Supplementary note: sequence changes in a helical minibinder against a Bacillales MqsR family toxin

Target, a type II toxin-antitoxin system MqsR family toxin from Bacillales (possibly one domain of it): MPRIAEPREIIDFLTAVKHVAARPGGFDLIPRKETLNVLAEHGWGRSFPRTVVRSLTIRNYSHTDADRDRPGEIWVFGTRIQSVSFYIKLKLDRVDGRHMVRCLSFHPEREGMEPLRFPYQVP
Starting binder, a minibinder of 66 residues: SDLVDSLSVDKFELLNRIAEKIAESIVAAVMGGGSSAEDKETMKYRLTKAALSALYRAVDEILRAQ

Predicted complex (target, then binder):
Amino acid sequence: MPRIAEPREIIDFLTAVKHVAARPGGFDLIPRKETLNVLAEHGWGRSFPRTVVRSLTIRNYSHTDADRDRPGEIWVFGTRIQSVSFYIKLKLDRVDGRHMVRCLSFHPEREGMEPLRFPYQVP
Amino acid sequence: SDLVDSLSVDKFELLNRIAEKIAESIVAAVMGGGSSAEDKETMKYRLTKAALSALYRAVDEILRAQ
Repeated sequence: MPRIAEPREIIDFLTAVKHVAARPGGFDLIPRKETLNVLAEHGWGRSFPRTVVRSLTIRNYSHTDADRDRPGEIWVFGTRIQSVSFYIKLKLDRVDGRHMVRCLSFHPEREGMEPLRFPYQVP
Repeated sequence: SDLVDSLSVDKFELLNRIAEKIAESIVAAVMGGGSSAEDKETMKYRLTKAALSALYRAVDEILRAQ
């Protein structure tokens, strides 16, 4: 059951994500088939999702899900890249006392997925 | 509850950008070329959070005074 976080919470999350993702070893792109296929299709390197994530704002926020398997929450964002709506799942994880950004998904939105909501997208 | 929470999303984005610019300016003023990029990034992050906290308090105080 997704929830909609308050603006201050989203800003805190993004501020932390951008800080952690800027550090060496701070960004982990999870190698899911859909994510790797879209990178190959576009000729994008594995650092491209990190660049996109570092540019996200509250307007890109969709919703927050509980992680069914582990502690913590999964934060879902969306952005348009080359006229295509991309679905981005992020989690701030802690490994050996250091935070790491897990990019769990980075691929075009498709039917059957939990829809992108954009509660704070300003017209 | 805080009155600052009634701000529009545009205002929250503006406060965040202001906090980031304050943090960048302080890092540029107080950290020299001897500091690593990682140390500067960590300080910018800490200062951004502190500036945001201060901005939220200031806005709330201003709104309550009206």

The binder docks against target helices that include Pro7, Arg8, Ile11, Thr15, Ala16, His19, Ala22, Ile58 and Arg59, and against the loop residues Tyr120 and Val122. The surface mixes nonpolar patches with basic side chains. In the starting design, binder Asp2 and Asp5, in a loop, form salt bridges with target Arg8. On binder helix 1, Val9 contacts Tyr120 and Val122, Asp10 pairs with Arg59, Phe12 covers Pro7, Arg8 and Ile11, Glu13 reaches Ile58 and Arg59, and Asn16 meets Ile11. On helix 2, Glu38 pairs with Arg98, Glu41 rests on Ala22, Tyr45 lies against Thr15, Ala16 and His19, and Tyr56 covers Arg8. All structures here are computed, and every stated effect on binding comes from a calculated score of the interface, not from an experiment. Each variant is compared with the working design, the best found up to that point.

The first variant carries two mutations in the binder, leucine in place of Val9 and asparagine in place of Glu41. Versus the working design, it is predicted to be much the weaker binder, and it is not carried forward. Val9 touches target Tyr120 and Val122, and Glu41 touches Ala22; the model cannot place the variant reliably, so neither new contact can be read. The mutations are made together, and the loss cannot be assigned to either.

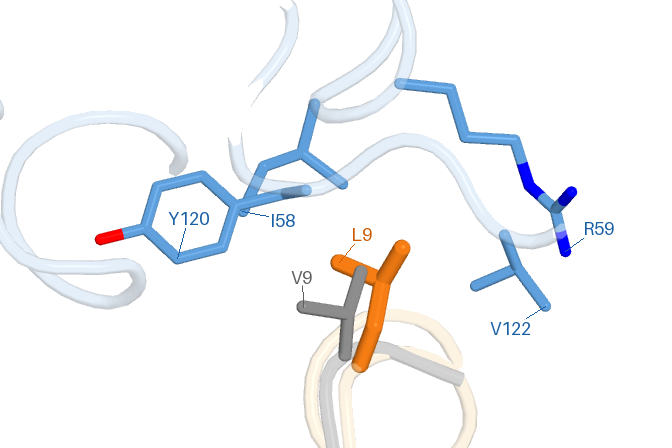
Leucine in place of binder Val9, with the old side chain in gray, the new one in orange and target residues Ile58, Arg59, Tyr120 and Val122 in blue. Throughout, dashed lines are the polar contacts of just the one model drawn; the description keeps to bonds found in a majority of the models.

The second variant has methionine in place of binder Glu13, on helix 1. The change seems to hurt, and the predicted loss is large; the working design stands. Glu13 lies against target Ile58 and Arg59 and forms a salt bridge with Arg59. Methionine has no charge to offer that arginine, which may be part of the cost, although the variant's own placement is uncertain.

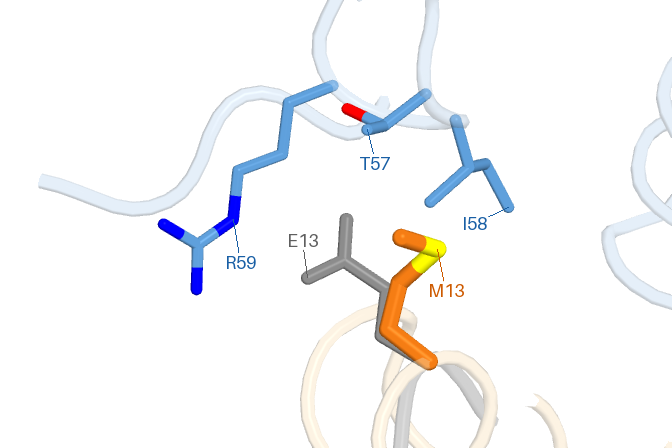
Methionine in place of binder Glu13, laid onto the earlier design's pose, with target Thr57, Ile58 and Arg59.

Another variant puts lysine in place of binder Glu38, on helix 2. For this binder, the mutation is predicted to hinder binding severely, and it is dropped. Glu38 pairs with target Arg98. Lysine reverses the charge and would set positive against positive, a likely reason for the loss, though no dependable complex is modelled.

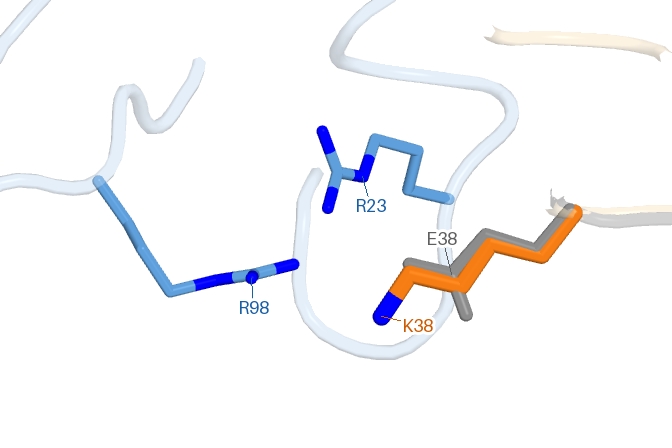
Lysine in place of binder Glu38, laid onto the earlier design's pose, with target Arg23 and Arg98.

The next variant has phenylalanine in place of binder Tyr45, in helix 2, which removes only a hydroxyl group. The predicted binding verdict is markedly worsened, and Tyr45 is retained. The tyrosine lies against target Thr15, Ala16 and His19. Phenylalanine keeps the aromatic ring, so these contacts do not explain so large a loss; the hydroxyl may matter in a way they do not show.

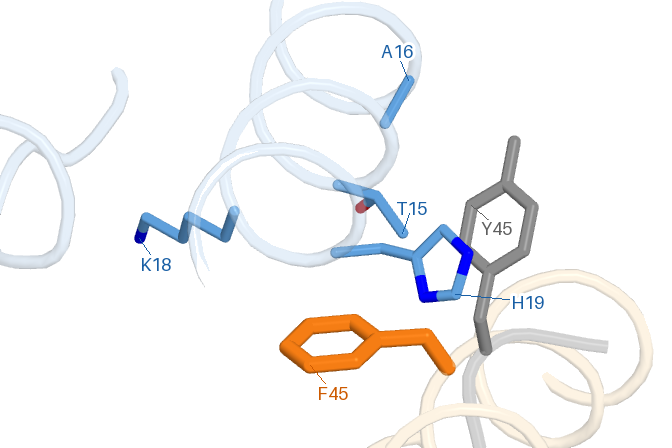
Phenylalanine in place of binder Tyr45, with target Thr15, Ala16, Lys18 and His19.

At the same position, a variant has asparagine in place of Tyr45. The calculations indicate that this mutation disfavors complex formation with the target, by a plain margin rather than a large one, and the working design is unchanged. Asparagine is small and polar and cannot cover Thr15, Ala16 and His19 as an aromatic ring does. That is a reasonable inference here, but it leaves the phenylalanine result unexplained.

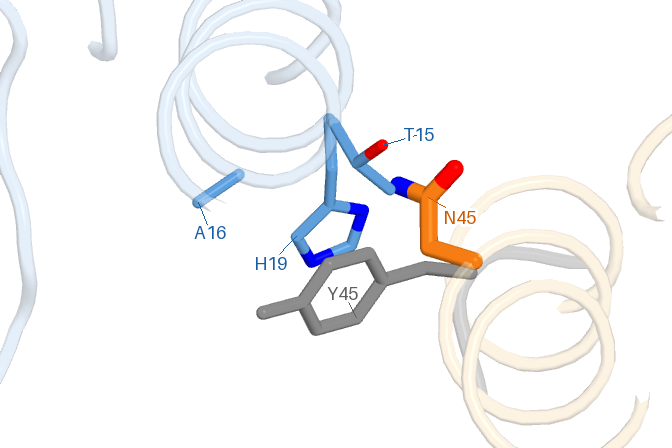
Asparagine in place of binder Tyr45, laid onto the earlier design's pose, with target Thr15, Ala16 and His19.

Toward the end of helix 2, a variant has leucine in place of binder Tyr56. Versus the working design, it is probably the weaker binder, with a large predicted deficit, and it is set aside. Tyr56 covers target Arg8. An aromatic ring can interact favorably with a positive charge, whereas leucine offers only nonpolar bulk, which may account for some of the loss.

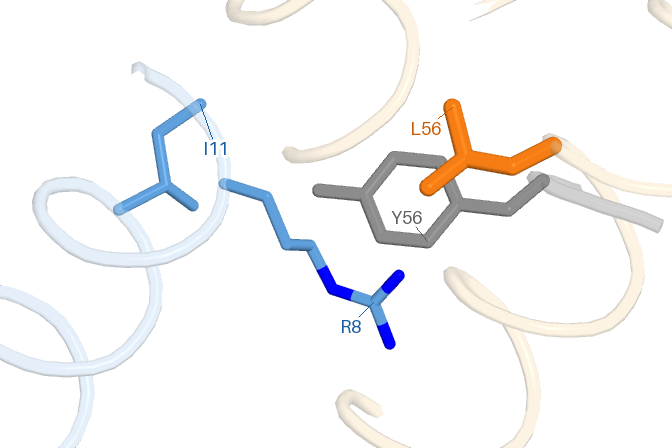
Leucine in place of binder Tyr56, with target Arg8 and Ile11.

Returning to helix 1, a variant has alanine in place of binder Val9. The change seems to help, by prediction, and it becomes the working design. The contacts do not explain why: Ala9 still touches target Tyr120 but loses Val122, while binder Glu13 gives up its packing and salt bridge with Arg59 and gains contact with Thr57.

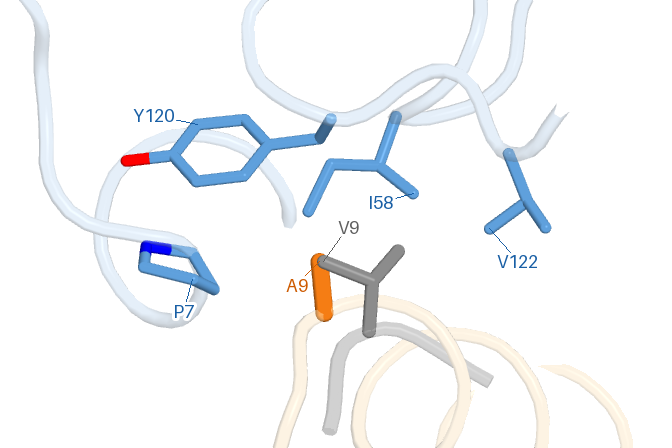
Alanine in place of binder Val9, with target Pro7, Ile58, Tyr120 and Val122.

With Ala9 in place, a variant has arginine in place of binder Leu52, on helix 2. For this binder, the mutation is predicted to hinder binding, and strongly, so it is not kept. Leu52 makes only slight contact with target Ile11. In the variant the binder sits differently on the target, with Arg52 forming a salt bridge to Asp28 and lying against Pro31. The new ionic contact apparently does not repay the shift.

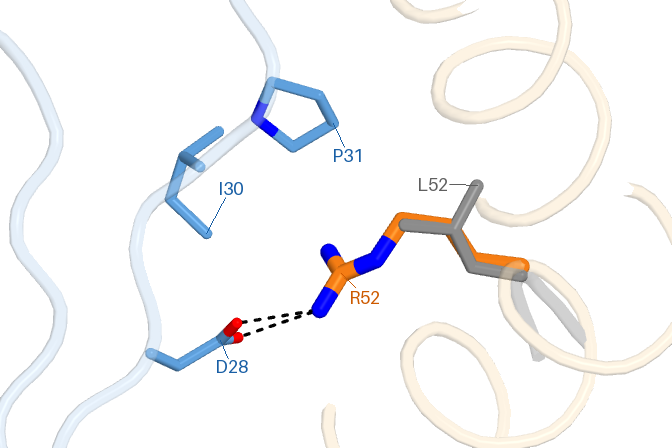
Arginine in place of binder Leu52, with the old binder laid onto the new pose and target Asp28, Ile30 and Pro31 drawn.

A further variant has leucine in place of binder Phe12, on helix 1. The predicted binding verdict is improved, and Leu12 joins Ala9 in the working design. Phenylalanine covers target Pro7, Arg8 and Ile11; leucine keeps Pro7 and Arg8 but loses Ile11. The smaller nonpolar side chain may simply fit better, but the contacts alone show a loss and do not settle the matter.

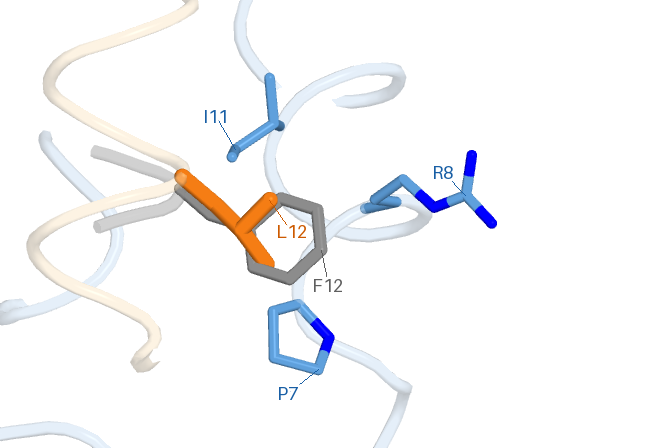
Leucine in place of binder Phe12, with target Pro7, Arg8 and Ile11.

Two mutations come together in the next variant: valine in place of binder Ala9, which restores the starting residue, and arginine in place of Leu52. The calculations indicate that the pair favors complex formation with the target, and both are carried forward. Position 9 touches Pro7, Ile58 and Tyr120 before and after. Arg52 now packs on Ile11, forms a salt bridge with Asp12 and hydrogen-bonds to Thr15. Pairing opposite charges plausibly helps, but the credit cannot be divided. Arginine at this position fared badly with Ala9 and Phe12 present, so its effect appears to depend on its surroundings.

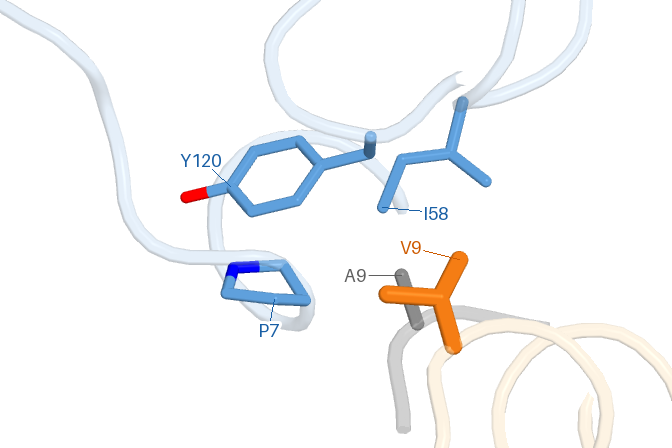
Valine in place of binder Ala9, with target Pro7, Ile58 and Tyr120.

Another double variant has glutamate in place of binder Asp2 and asparagine in place of Tyr45. Versus the working design, it is predicted to be far the weaker binder, and neither mutation is kept. Asp2 contacts target Arg8 and forms a salt bridge with it; glutamate keeps the charge on a longer side chain. Asparagine at position 45 is also unfavorable by itself, so it may contribute here, but the effect of Glu2 remains unknown.

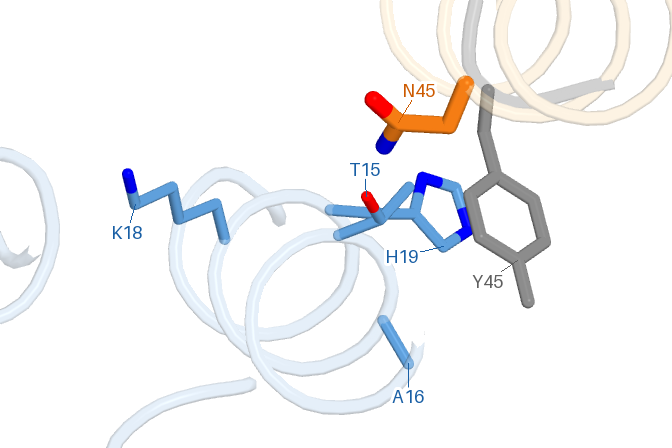
Asparagine in place of binder Tyr45, laid onto the earlier design's pose, with target Thr15, Ala16, Lys18 and His19.

The following variant combines valine in place of binder Glu13 with arginine in place of Tyr56. The change seems to hurt, again with a large predicted loss, and the working design stays. Glu13 by now only grazes target Ile11, Thr57 and Ile58, while Tyr56 covers Arg8. Arginine there would bring two positive charges together, a likely penalty, though the mutations are not separated.

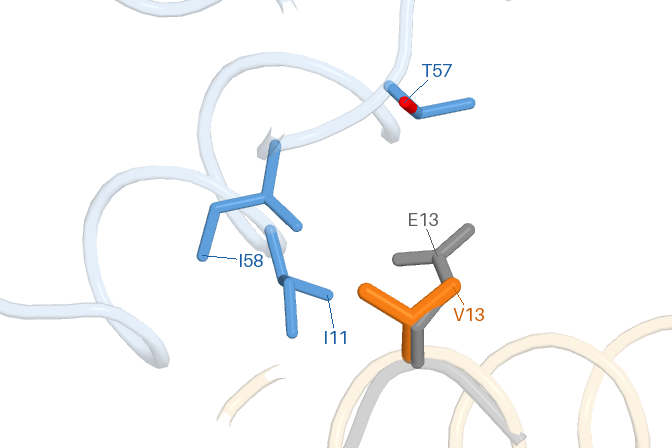
Valine in place of binder Glu13, laid onto the earlier design's pose, with target Ile11, Thr57 and Ile58.

On helix 1, a variant has glutamate in place of binder Leu12. For this binder, the mutation is predicted to hinder binding greatly, and Leu12 remains. The leucine lies against target Pro7. A charged side chain is poorly matched to that nonpolar partner, which probably contributes to the loss.

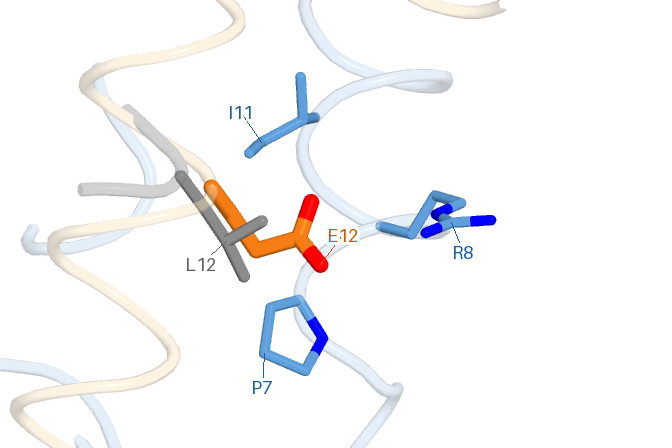
Glutamate in place of binder Leu12, with target Pro7, Arg8 and Ile11.

A variant with glutamate in place of binder Tyr56 puts an acid beside target Arg8. The predicted binding verdict is much worsened, and the tyrosine is kept. Glu56 does form a salt bridge with Arg8, but binder Asp2 and Asp5 lose theirs, and Val4 loses its packing on the same arginine. The new acid seems to replace existing contacts rather than add to them.

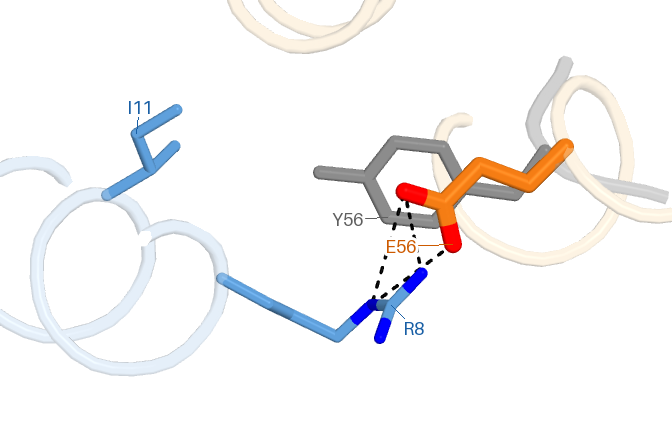
Glutamate in place of binder Tyr56, with target Arg8 and Ile11.

Two mutations on helix 1 are combined next, isoleucine in place of binder Val9 and glutamine in place of Leu12. The calculations indicate that the pair strongly disfavors complex formation with the target, and it is rejected. Ile9 retains Pro7, Ile58 and Tyr120, whereas Gln12 makes only light contact with Pro7 and Ile11, and binder Val4 loses Arg8. The polar glutamine may suit nonpolar Pro7 poorly, but a cost from Ile9 cannot be excluded.

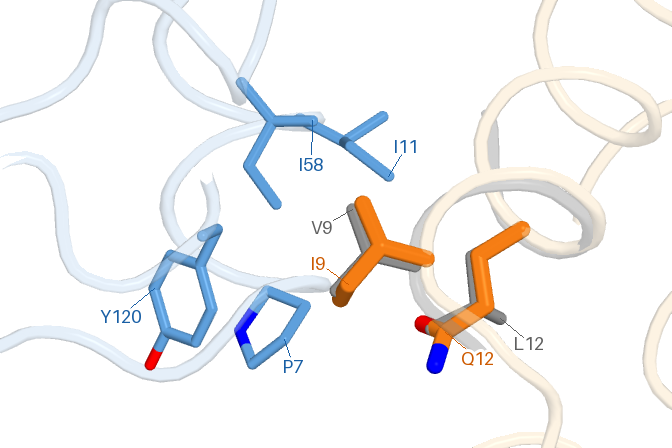
Isoleucine in place of binder Val9 and glutamine in place of binder Leu12, with target Pro7, Ile11, Ile58 and Tyr120.

One more variant has glutamine in place of binder Tyr45. Versus the working design, it is probably the weaker binder, by a large predicted margin, and it is not adopted. Glutamine lacks the ring that lies against target Thr15, Ala16 and His19, a plausible source of the loss, although the variant is not placed with confidence.

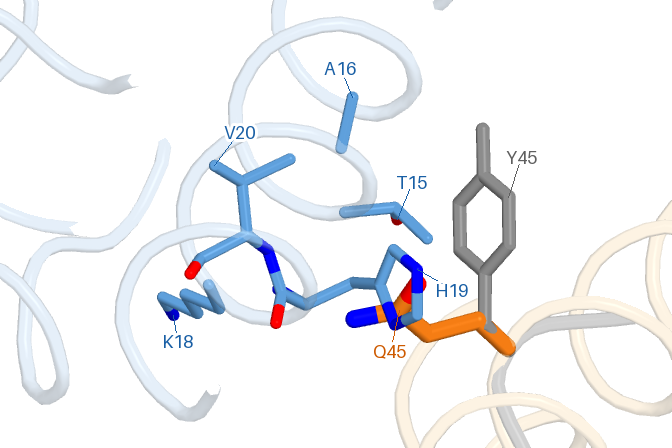
Glutamine in place of binder Tyr45, laid onto the earlier design's pose, with target Thr15, Ala16, Lys18, His19 and Val20.

The best design overall is therefore the one with Val9, Leu12 and Arg52: SDLVDSLSVDKLELLNRIAEKIAESIVAAVMGGGSSAEDKETMKYRLTKAARSALYRAVDEILRAQ

It differs from the starting binder only by leucine in place of Phe12 and arginine in place of Leu52. It is predicted to bind far better than the start, and its modelled interface is confident.

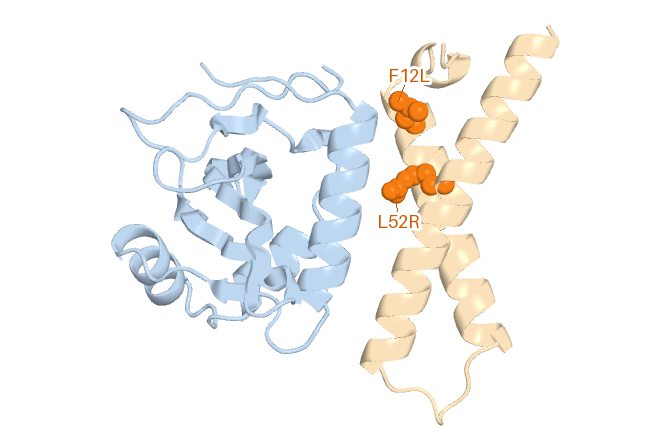
The whole final complex, with the target in pale blue, the binder in pale orange and the side chains that differ from the start shown as orange spheres.

For this target, the predictions favor a binder that holds Arg8 with acids at positions 2 and 5 and a tyrosine at 56; leucine and glutamate at 56 both fare badly, as does arginine in a double variant. Position 45 favors tyrosine against Thr15, Ala16 and His19, since phenylalanine, asparagine and glutamine all lose. Position 12 favors a nonpolar side chain facing Pro7, with leucine ahead of phenylalanine; glutamate is best avoided, and glutamine is doubtful. Position 9 favors a small nonpolar residue, valine or alanine, with leucine and isoleucine failing only in company with other mutations. Arginine at 52 can reach Asp12 and Thr15, but it is supported only alongside Val9 and Leu12. An acid at 38 suits the basic side chains nearby, Arg98 at the start and Arg23 in the final model, and lysine there is to be avoided. Asp10 keeps its salt bridge with Arg59, and Glu41 meets His19 and Ala22, but neither role is tested by a mutation of its own.